Substitutions in a minibinder against ACR123Cp

The target is ACR123Cp from Eremothecium, and the sequence used may be a single domain of it. The binder is a minibinder of 63 residues with three helices. Every structure here, and every verdict on binding, comes from computation rather than experiment.

Target sequence: MTQTKTADYTVSTLGGDDVRLLVTMPVELTASKKVPVSIVVSGRCDGVNEELAATVYGVPYKGSDVVTSVLLDTADNRIRDFGSTFCRVLVKKVGLPCYVSVSSSVGRMLDSGDQLAVIRKALEHLTS

Starting design: SEPYIEDIRDMVLRDFRRRKRAKGVHDEAEIRRIFNKYWPRFLKADEEEQQAIVREAIAEANQ

Modelled complex:
Amino acid sequence: MTQTKTADYTVSTLGGDDVRLLVTMPVELTASKKVPVSIVVSGRCDGVNEELAATVYGVPYKGSDVVTSVLLDTADNRIRDFGSTFCRVLVKKVGLPCYVSVSSSVGRMLDSGDQLAVIRKALEHLTS
Amino acid sequence: SEPYIEDIRDMVLRDFRRRKRAKGVHDEAEIRRIFNKYWPRFLKADEEEQQAIVREAIAEANQ
């Protein structure tokens, strides 16, 4: 029987805006290949800007490849591209199906350094 | 070493390319030349240094 855990993290950016991560994952990553890791990325939460803009689903594929599908798309390619990269990184790291959802409140605030900081934070907690 | 490093590289390159093109640099070979010059430092840097490295690379003049 596979149990899950949920955690809430905050990542500070150099621009001063916080990014929130809600992570749900199996307690034991090797217990089942069918229980996904799920991450929701949102900006500073004030209750006004909490609409999902993109959701990307990814699964492991032969070797270290990943197959992704955009389940919810957005006109903002930067949000979708961030979600897709994040999802691929997660799948490659944990070897499980992953969902990454990115809210509109994240917007276009993240340059590549901030995007990497968010991804690093998630990886640290998934492997601790 | 990490299997996802190429995905991170692609992410950073996309952002870099967008920023270079916004400054009028459209030659893909030149964009990649500058990017590849800075990438080894970027990969080893902490978060604050990474942003400074990107700003330095964006400011670098074309050859």
């Amino acid at each position: 029987m596979t149990q899950t855990k949920t955690a809430d993290y905050t990542v500070s950016t150099l621009g001063g805006d916080d990014v929130r991560l809600l992570v749900t994952m199996p307690v034991e990553l090797t217990a089942s290949k069918k229980v996904p890791v799920s991450i929701v990325v949102s900006g500073r939460c004030d209750g006004v800007n909490e609409e999902l803009a993109a959701t990307v689903y990814g699964v492991p594929y032969k070797g270290s490849d990943v197959v992704t599908s955009v389940l919810l798309d957005t006109a903002d390619n930067r949000i979708r591209d961030f979600g897709s990269t994040f999802c691929r990184v997660l799948v490659k790291k944990v070897g499980l199906p992953c969902y990454v959802s990115v809210s509109s409140s994240v917007g276009r605030m993240l340059d590549s350094g901030d995007q990497l900081a968010v991804i690093r934070k998630a990886l640290e907690h998934l492997t601790s | 070493s990490e299997p996802y490093i190429e995905d991170i590289r692609d992410m950073v390159l996309r952002d870099f390319r967008r920023r270079k093109r916004a400054k009028g640099v459209h030659d893909e070979a030149e964009i990649r030349r500058i990017f590849n010059k800075y990438w080894p430092r970027f990969l080893k840097a902490d978060e604050e240094e990474q942003q400074a490295i990107v700003r330095e690379a964006i400011a670098e003049a074309n050859q």

In the starting model, the binder lays its first helix against a mostly helical face of the target. The binder's Tyr4, Ile8 and Met11 cover a largely nonpolar patch formed by target residues Thr85, Val89, Leu116, Ile119 and Leu123. Polar contacts run alongside. Binder Glu2 pairs with target Lys93, Asp7 with Arg88 and Lys92, Arg14 with Asp81, and Arg19 with Asp111, while Asp15 hydrogen-bonds to the target's Ser112. From the second helix, Phe42 rests on target Leu116. From the third, Gln50 hydrogen-bonds to target Arg120 and Gln51 lies against target Leu14.

Each trial makes one substitution in the template, meaning the best design so far, and is judged against it. The first template is the starting design.

Trial 1. R55Q is predicted to be binding-neutral. Position 55 is on the binder's third helix, and in this pose neither arginine nor glutamine keeps a lasting contact with the target. Removing the positive charge therefore appears to cost nothing here. The template keeps Arg55.

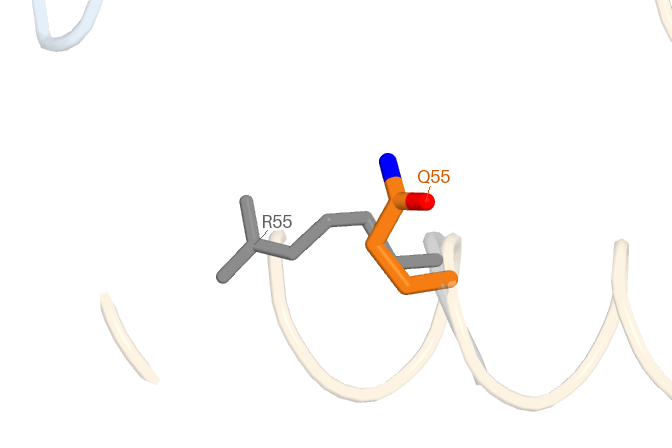
R55Q, with no target residue near enough to draw; close-ups show the old side chain in gray, the new one in orange and target residues in blue. Only one of the repeated predictions is pictured each time, with dashes for its possible hydrogen bonds; the text follows the consensus of the predictions, so the two can differ.

Trial 2. Under D7Q, the modelled interface with the target becomes much weaker. In the template, Asp7 of the first helix lies against the target's Arg88 and Lys92 and forms salt bridges with both. With glutamine, the binder can no longer be placed on the target with confidence. An amide can still make hydrogen bonds but has no charge to offset these basic side chains, so the lost carboxylate is the likely cause. Asp7 stays.

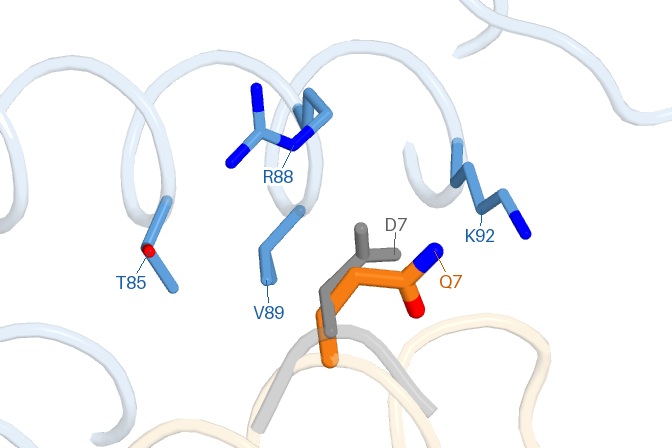
D7Q with target residues Thr85, Arg88, Val89 and Lys92.

Trial 3. D7K on the binder sends predicted binding far below the template's. The salt bridges to target Arg88 and Lys92 are again given up, this time for a side chain that would repel both, and again no reliable bound arrangement emerges. Since neutral glutamine also fares badly, repulsion need not be the main problem. The two trials together suggest that this site needs a negative charge, and Asp7 is retained.

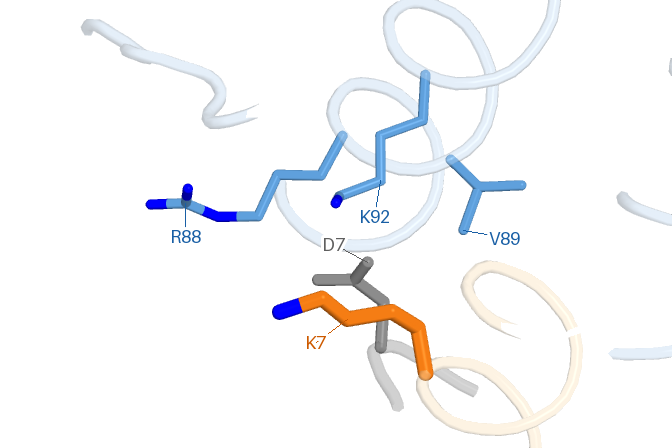
D7K with target residues Arg88, Val89 and Lys92.

Trial 4. The computed outcome of P3S is a less stable complex. Pro3, in the loop leading into the binder's first helix, rests against target Lys92. Ser3 instead makes a hydrogen bond to that lysine through its own backbone. The new bond evidently does not make up for the ring, which may contribute both a nonpolar surface for the lysine's carbon chain and stiffness at the start of the helix. Pro3 stays.

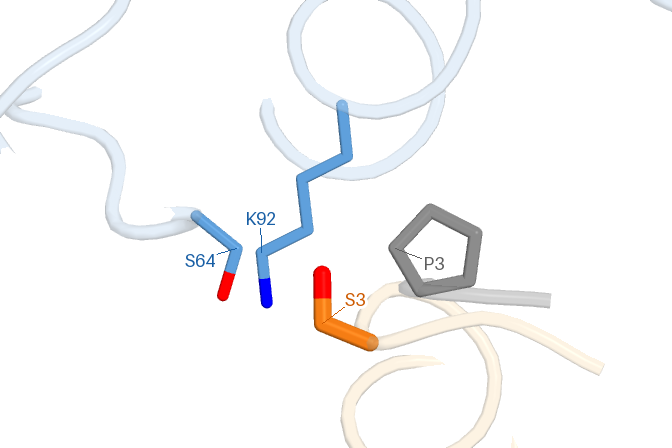
P3S with target residues Ser64 and Lys92.

Trial 5. With N36D introduced, the binder's predicted affinity holds steady. Position 36 is on the second helix, and neither asparagine nor aspartate engages the target from there. The added negative charge has no target partner to attract or repel. The substitution is not carried forward.

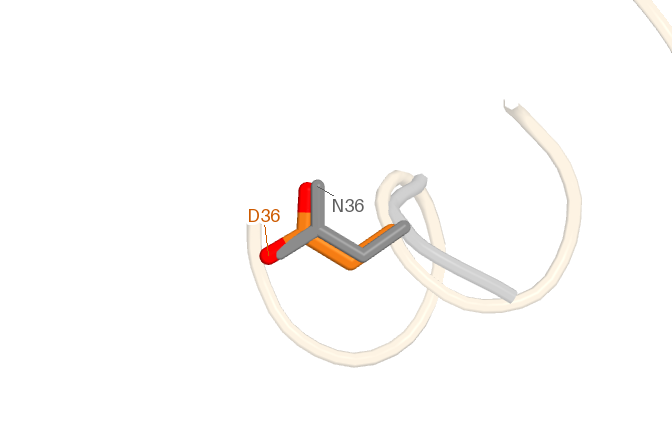
N36D, with no target residue close enough to appear.

Trial 6. I8V is binding-neutral in the model. Ile8 sits in the middle of the first helix's nonpolar face, touching target Val89, Leu116 and Ile119. Valine, shorter by one carbon, keeps only the contact with Leu116. A branched hydrophobic side chain against that leucine seems to be sufficient, even when it fills the patch less completely. The template keeps Ile8.

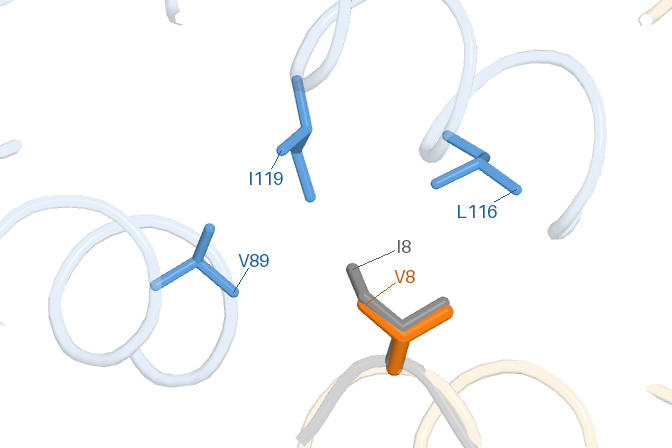
I8V with target residues Val89, Leu116 and Ile119.

Trial 7. Under Q51S, the predicted interface becomes neither stronger nor weaker. Gln51, on the third helix, lies against Leu14 in a loop of the target. The smaller serine only grazes Leu14 and Asp111. Because shortening the side chain has so little effect, the glutamine's contact is probably worth little. The template is unchanged.

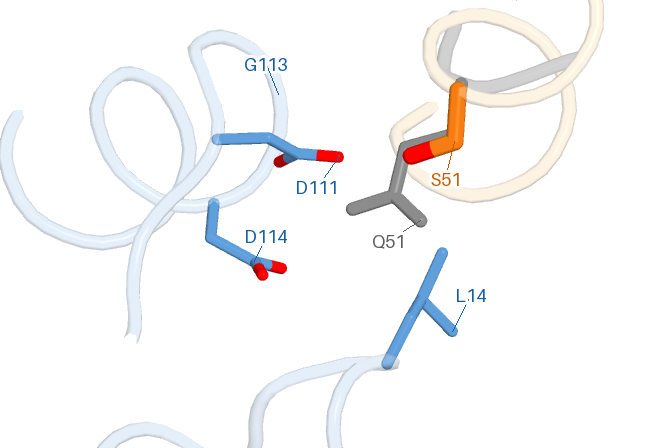
Q51S with target residues Leu14, Asp111, Gly113 and Asp114.

Trial 8. L43Y on the binder raises predicted binding above the template's. Leu43, on the second helix, has no persistent contact with the target, whereas Tyr43 hydrogen-bonds through its backbone to target Arg120. Elsewhere, binder Glu2 loses its salt bridge to Lys93, Asp15 loses its bond to the backbone of Ser112, and Phe42 eases away from Leu116. The new bond does not use the tyrosine's ring or hydroxyl, so the larger side chain may act indirectly, by changing how this part of the binder settles near Arg120. The contacts explain the gain only in part. L43Y is carried forward in the new template.

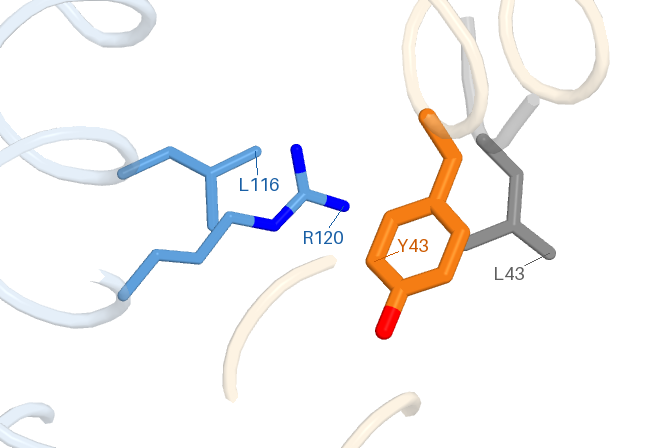
L43Y with target residues Leu116 and Arg120.

Trial 9. E47G leaves the computed stability of the complex about the same. In the new template, Glu47 of the third helix touches target Leu14 but also lies near the like charges of Asp111 and Asp114. Glycine removes that repulsion and most of the Leu14 contact. Binder Phe42 and Tyr43 now meet target Gly113 and Leu116, respectively, and Asp7 settles against Lys92, while Ile8 loses Ile119 and Met11 loses Leu116. These gains and losses may simply cancel. Glu47 stays.

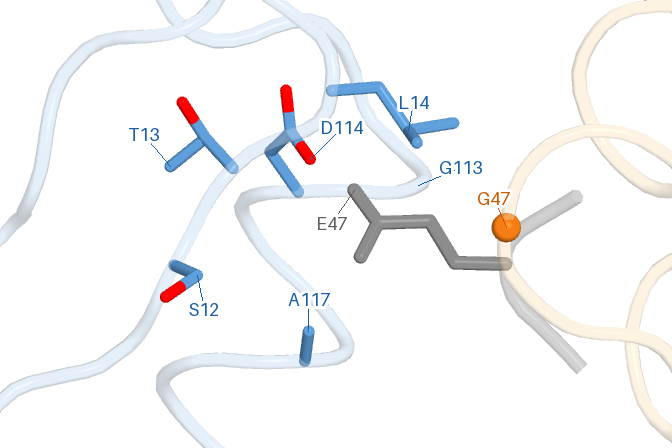
E47G with target residues Ser12, Thr13, Leu14, Gly113, Asp114 and Ala117.

Trial 10. With R19Y introduced, modelled affinity stays level. Arg19, on the first helix, forms a salt bridge with target Asp111 in the starting design but only brushes it in the current template, and tyrosine does no more. Binder Asp15 regains its bond to the Ser112 backbone and Asp7 lies closer against Lys92, while Ile8 slips off Ile119. In this pose there seems to be little for the arginine to lose. The substitution is not adopted.

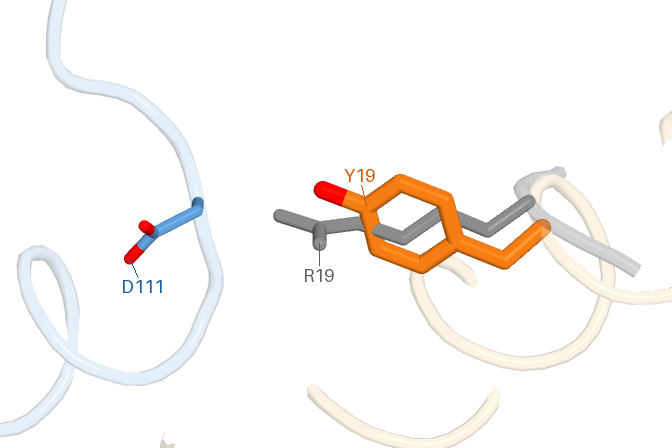
R19Y with target residue Asp111.

Trial 11. Q50T is a large predicted loss for binding. In the template, Gln50 of the third helix is only in light contact with target Gly113, Leu116 and Arg120. Thr50 is out of reach of the target, and the binder moves. Its Tyr43 loses the backbone bond to Arg120 and its Glu47 leaves Leu14 and Asp114. New contacts from binder Glu2 to Lys93, Tyr38 to Gly113 and Phe42 to Ile119 do not compensate. The glutamine's light contacts alone hardly explain so large a drop. Threonine is short, branched near the backbone and less suited to a helix, so it may disturb how the third helix sits. Gln50 stays.

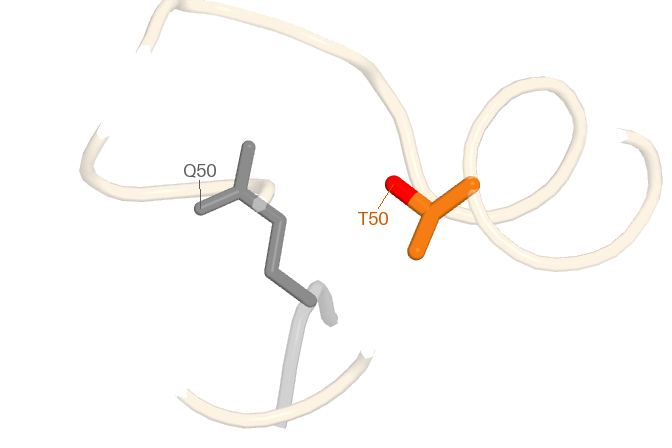
Q50T, with the old binder laid onto the new pose and no target residue near enough to draw.

Trial 12. Under R18A, the interface is expected to be about as strong as before. Arg18, on the first helix, lies against the target's Arg78, which provides contact but brings like charges together. Alanine removes both, and binder Ile8 also loses touch with Val89 and Ile119. Any relief from repulsion may be offset by the lost packing. The template keeps Arg18.

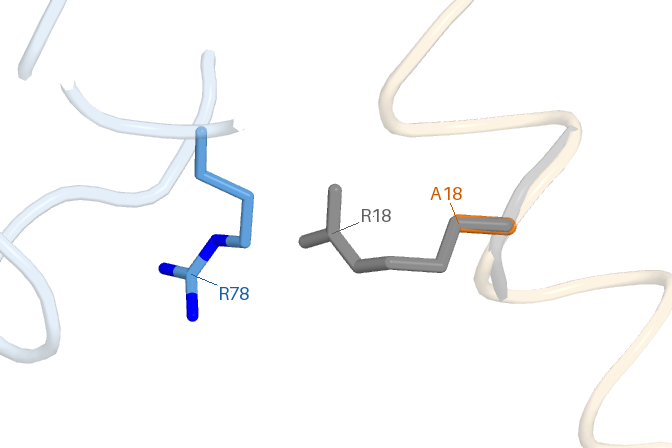
R18A with target residue Arg78.

Trial 13. R19H on the binder leaves predicted binding flat against the template. The arginine's glancing contact with target Asp111 disappears, and the shorter histidine finds no other partner. As with tyrosine in trial 10, position 19 appears to contribute little in this template. Arg19 remains.

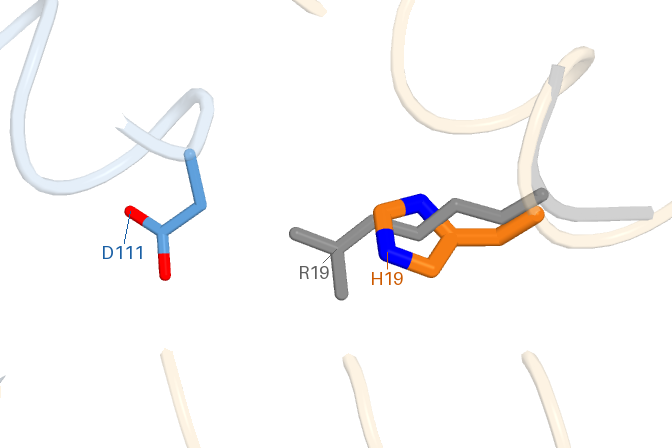
R19H with target residue Asp111.

Trial 14. The computed outcome of F42L is a complex of roughly unchanged stability. Phe42, on the second helix, skims target Ser112, Gly113 and Leu116, and leucine makes no lasting contact. The binder repositions, taking its Ile8 away from Val89, Leu116 and Ile119. In exchange, Glu2 pairs with Lys93, Met11 meets Ser112, and Asp15 bonds to the Ser112 backbone. The ring seems dispensable here, perhaps because the first helix can find a comparable set of contacts. The template is unchanged.

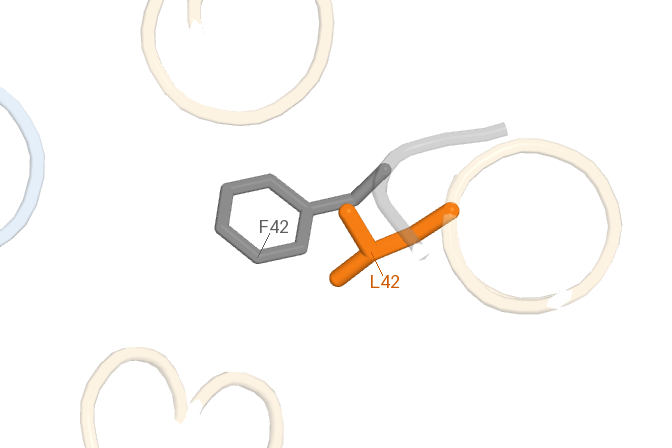
F42L, with the old binder laid onto the new pose and no target residue close enough to appear.

Trial 15. With I8N introduced, predicted affinity falls sharply. Ile8 lies among target Val89, Leu116 and Ile119, and with asparagine the model finds no dependable way to seat the binder. Valine is tolerated here, and trial 14 loses these same contacts without harm, so missing packing is unlikely to be the whole reason. More probably, a polar amide is costly to bury among side chains that offer it no hydrogen bonds, and it may also unsettle the helix. Ile8 stays.

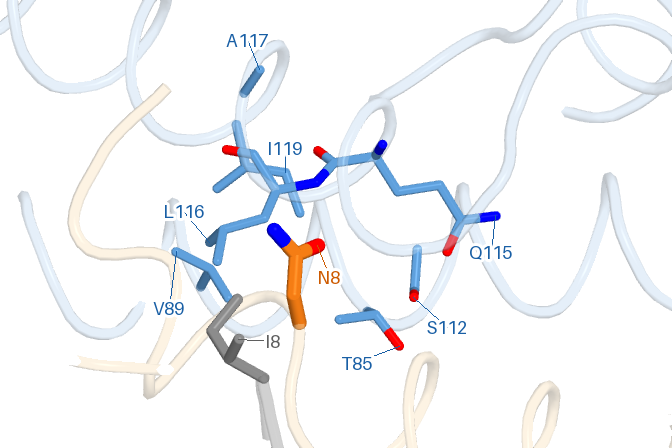
I8N, with the variant laid onto the earlier design's pose, beside target residues Thr85, Val89, Ser112, Gln115, Leu116, Ala117 and Ile119.

Trial 16. R14F is a predicted loss for binding. In the template, Arg14 of the first helix hydrogen-bonds to target Thr85, near the acidic Asp81. Phenylalanine cannot make that bond and only skirts Arg78 and Asp81, while binder Ile8 loses its contact with Ile119. This polar stretch of the target apparently suits a charged hydrogen-bond donor better than a nonpolar ring. Arg14 is retained.

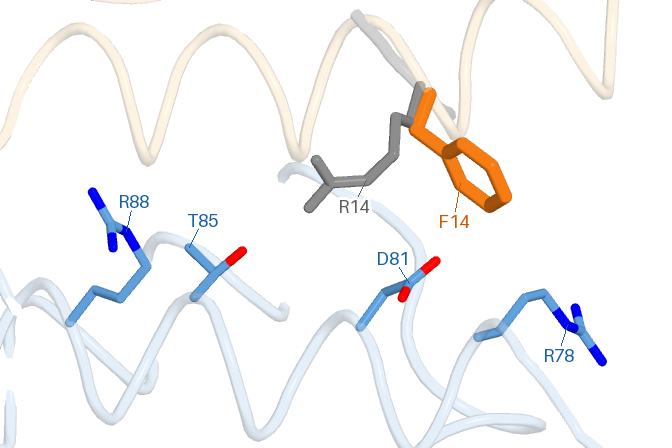
R14F with target residues Arg78, Asp81, Thr85 and Arg88.

Trial 17. Under E47K, the modelled interface becomes neither stronger nor weaker. Where Glu47 faces like charges, Lys47 forms a salt bridge with target Asp114, hydrogen-bonds to the backbone of Ser12, and lies against Leu14 and Gly113. The local chemistry looks better, but binder Ile8 loses Ile119 and Met11 loses Leu116, as they do with glycine. Glutamate, glycine and lysine all fare alike, which suggests that gains at this edge are either small or paid for in the nonpolar patch. Glu47 stays.

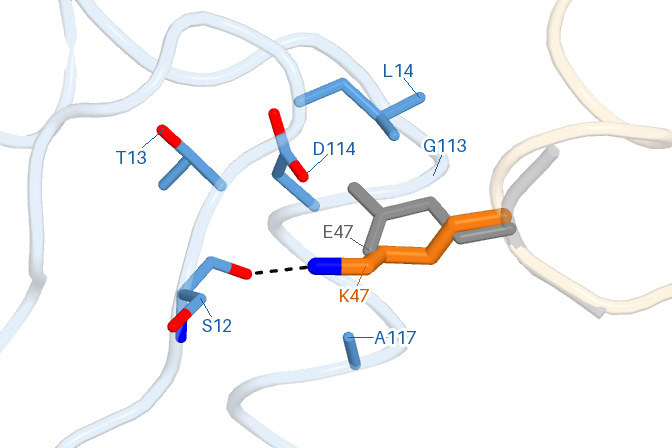
E47K with target residues Ser12, Thr13, Leu14, Gly113, Asp114 and Ala117.

Trial 18. Q51M on the binder lifts predicted binding above the template's. Gln51 touches target Leu14, but the binder shifts and Met51 lies against Leu116 and Ala117 instead. Binder Glu2 regains its salt bridge to Lys93, Met11 meets Ser112, and Asp15 recovers its bond to the Ser112 backbone. Meanwhile Ile8 leaves Ile119, Glu47 leaves Leu14, and Tyr43 gives up its backbone bond to Arg120. Serine at position 51 makes no difference in trial 7, so removing the amide is probably not enough. The likelier benefit is a long, flexible, nonpolar side chain that extends the cover over Leu116. Q51M joins L43Y in the template.

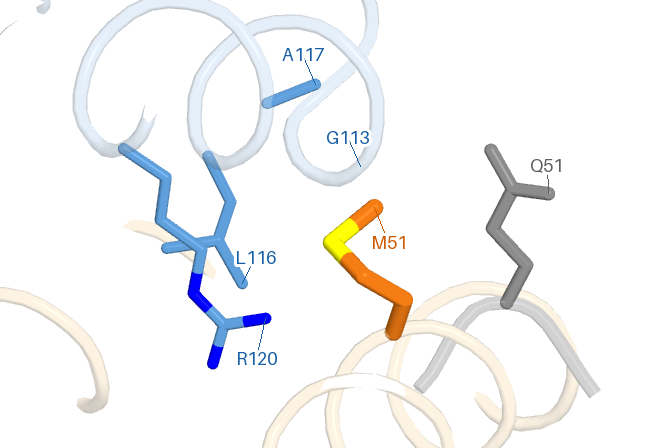
Q51M, with the old binder laid onto the new pose, beside target residues Gly113, Leu116, Ala117 and Arg120.

Trial 19. R19Y, now made in the template carrying Met51, is predicted to destabilize the complex greatly. Both arginine and tyrosine merely graze target Asp111, so the local contacts do not explain the drop. The binder does move, losing the contacts from its Glu2 to Lys93, Met11 to Ser112, and the Glu47 backbone to Arg120. Tyr43 bonds to Arg120 again, Glu47 returns to Leu14, and Phe42 meets Ser112. Tyrosine appears to undo part of the arrangement that comes with Met51. The same substitution is neutral in trial 10, so tolerance in one template need not carry over to the next. Arg19 stays.

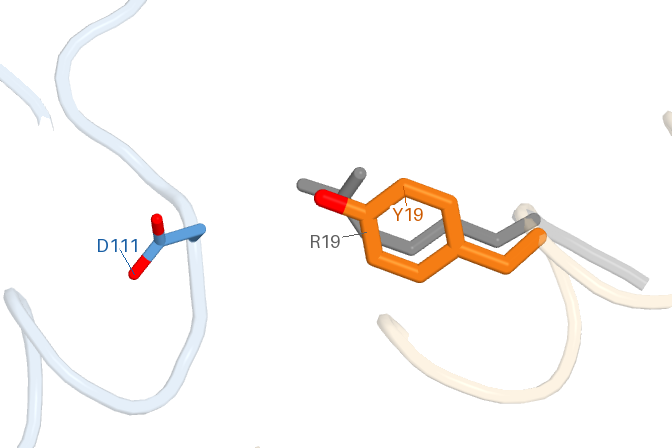
R19Y in the Met51 template, with target residue Asp111.

The best design overall carries L43Y and Q51M. It is predicted to bind far better than the starting design, and its interface is modelled with confidence.

Final design: SEPYIEDIRDMVLRDFRRRKRAKGVHDEAEIRRIFNKYWPRFYKADEEEQMAIVREAIAEANQ

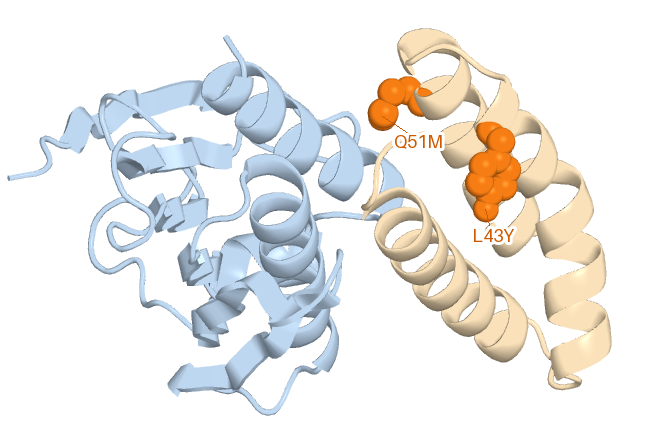
The whole final complex, with the target in pale blue, the binder in pale orange and the side chains that differ from the start as orange spheres.

The predictions favor a binder that covers the target's nonpolar patch from two helices. In the final model, Tyr4, Ile8 and Met11 of the first helix together span target Val89, Leu116, Ile119 and Leu123, and Met51 of the third lies on Leu116 and Ala117. Position 8 calls for a hydrophobic side chain, with isoleucine or valine serving, and position 51 does best with a long nonpolar one. Tyrosine is preferred to leucine at 43, although it has no lasting target contact in the final pose.

Around that patch, the predictions favor an acidic residue at binder position 7, facing target Arg88 and Lys92, and proline at 3 against Lys92. They also favor arginine at 14 for Asp81 and Thr85, and glutamine at 50, which hydrogen-bonds to Arg120 in the final model. The binder's Glu2, Tyr4, Met11 and Asp15 make contacts but are never substituted, so their importance is untested. Arg55 ends up paired with target Asp111 and Asp114, so its early tolerance of glutamine may no longer hold.

The changes to avoid, on these predictions, are a neutral or positive side chain at 7, a polar one at 8, serine at 3, phenylalanine at 14, threonine at 50, and tyrosine at 19 once Met51 is present. Positions 18, 36, 42 and 47 accept the substitutions tried, though only in the templates where they are tested.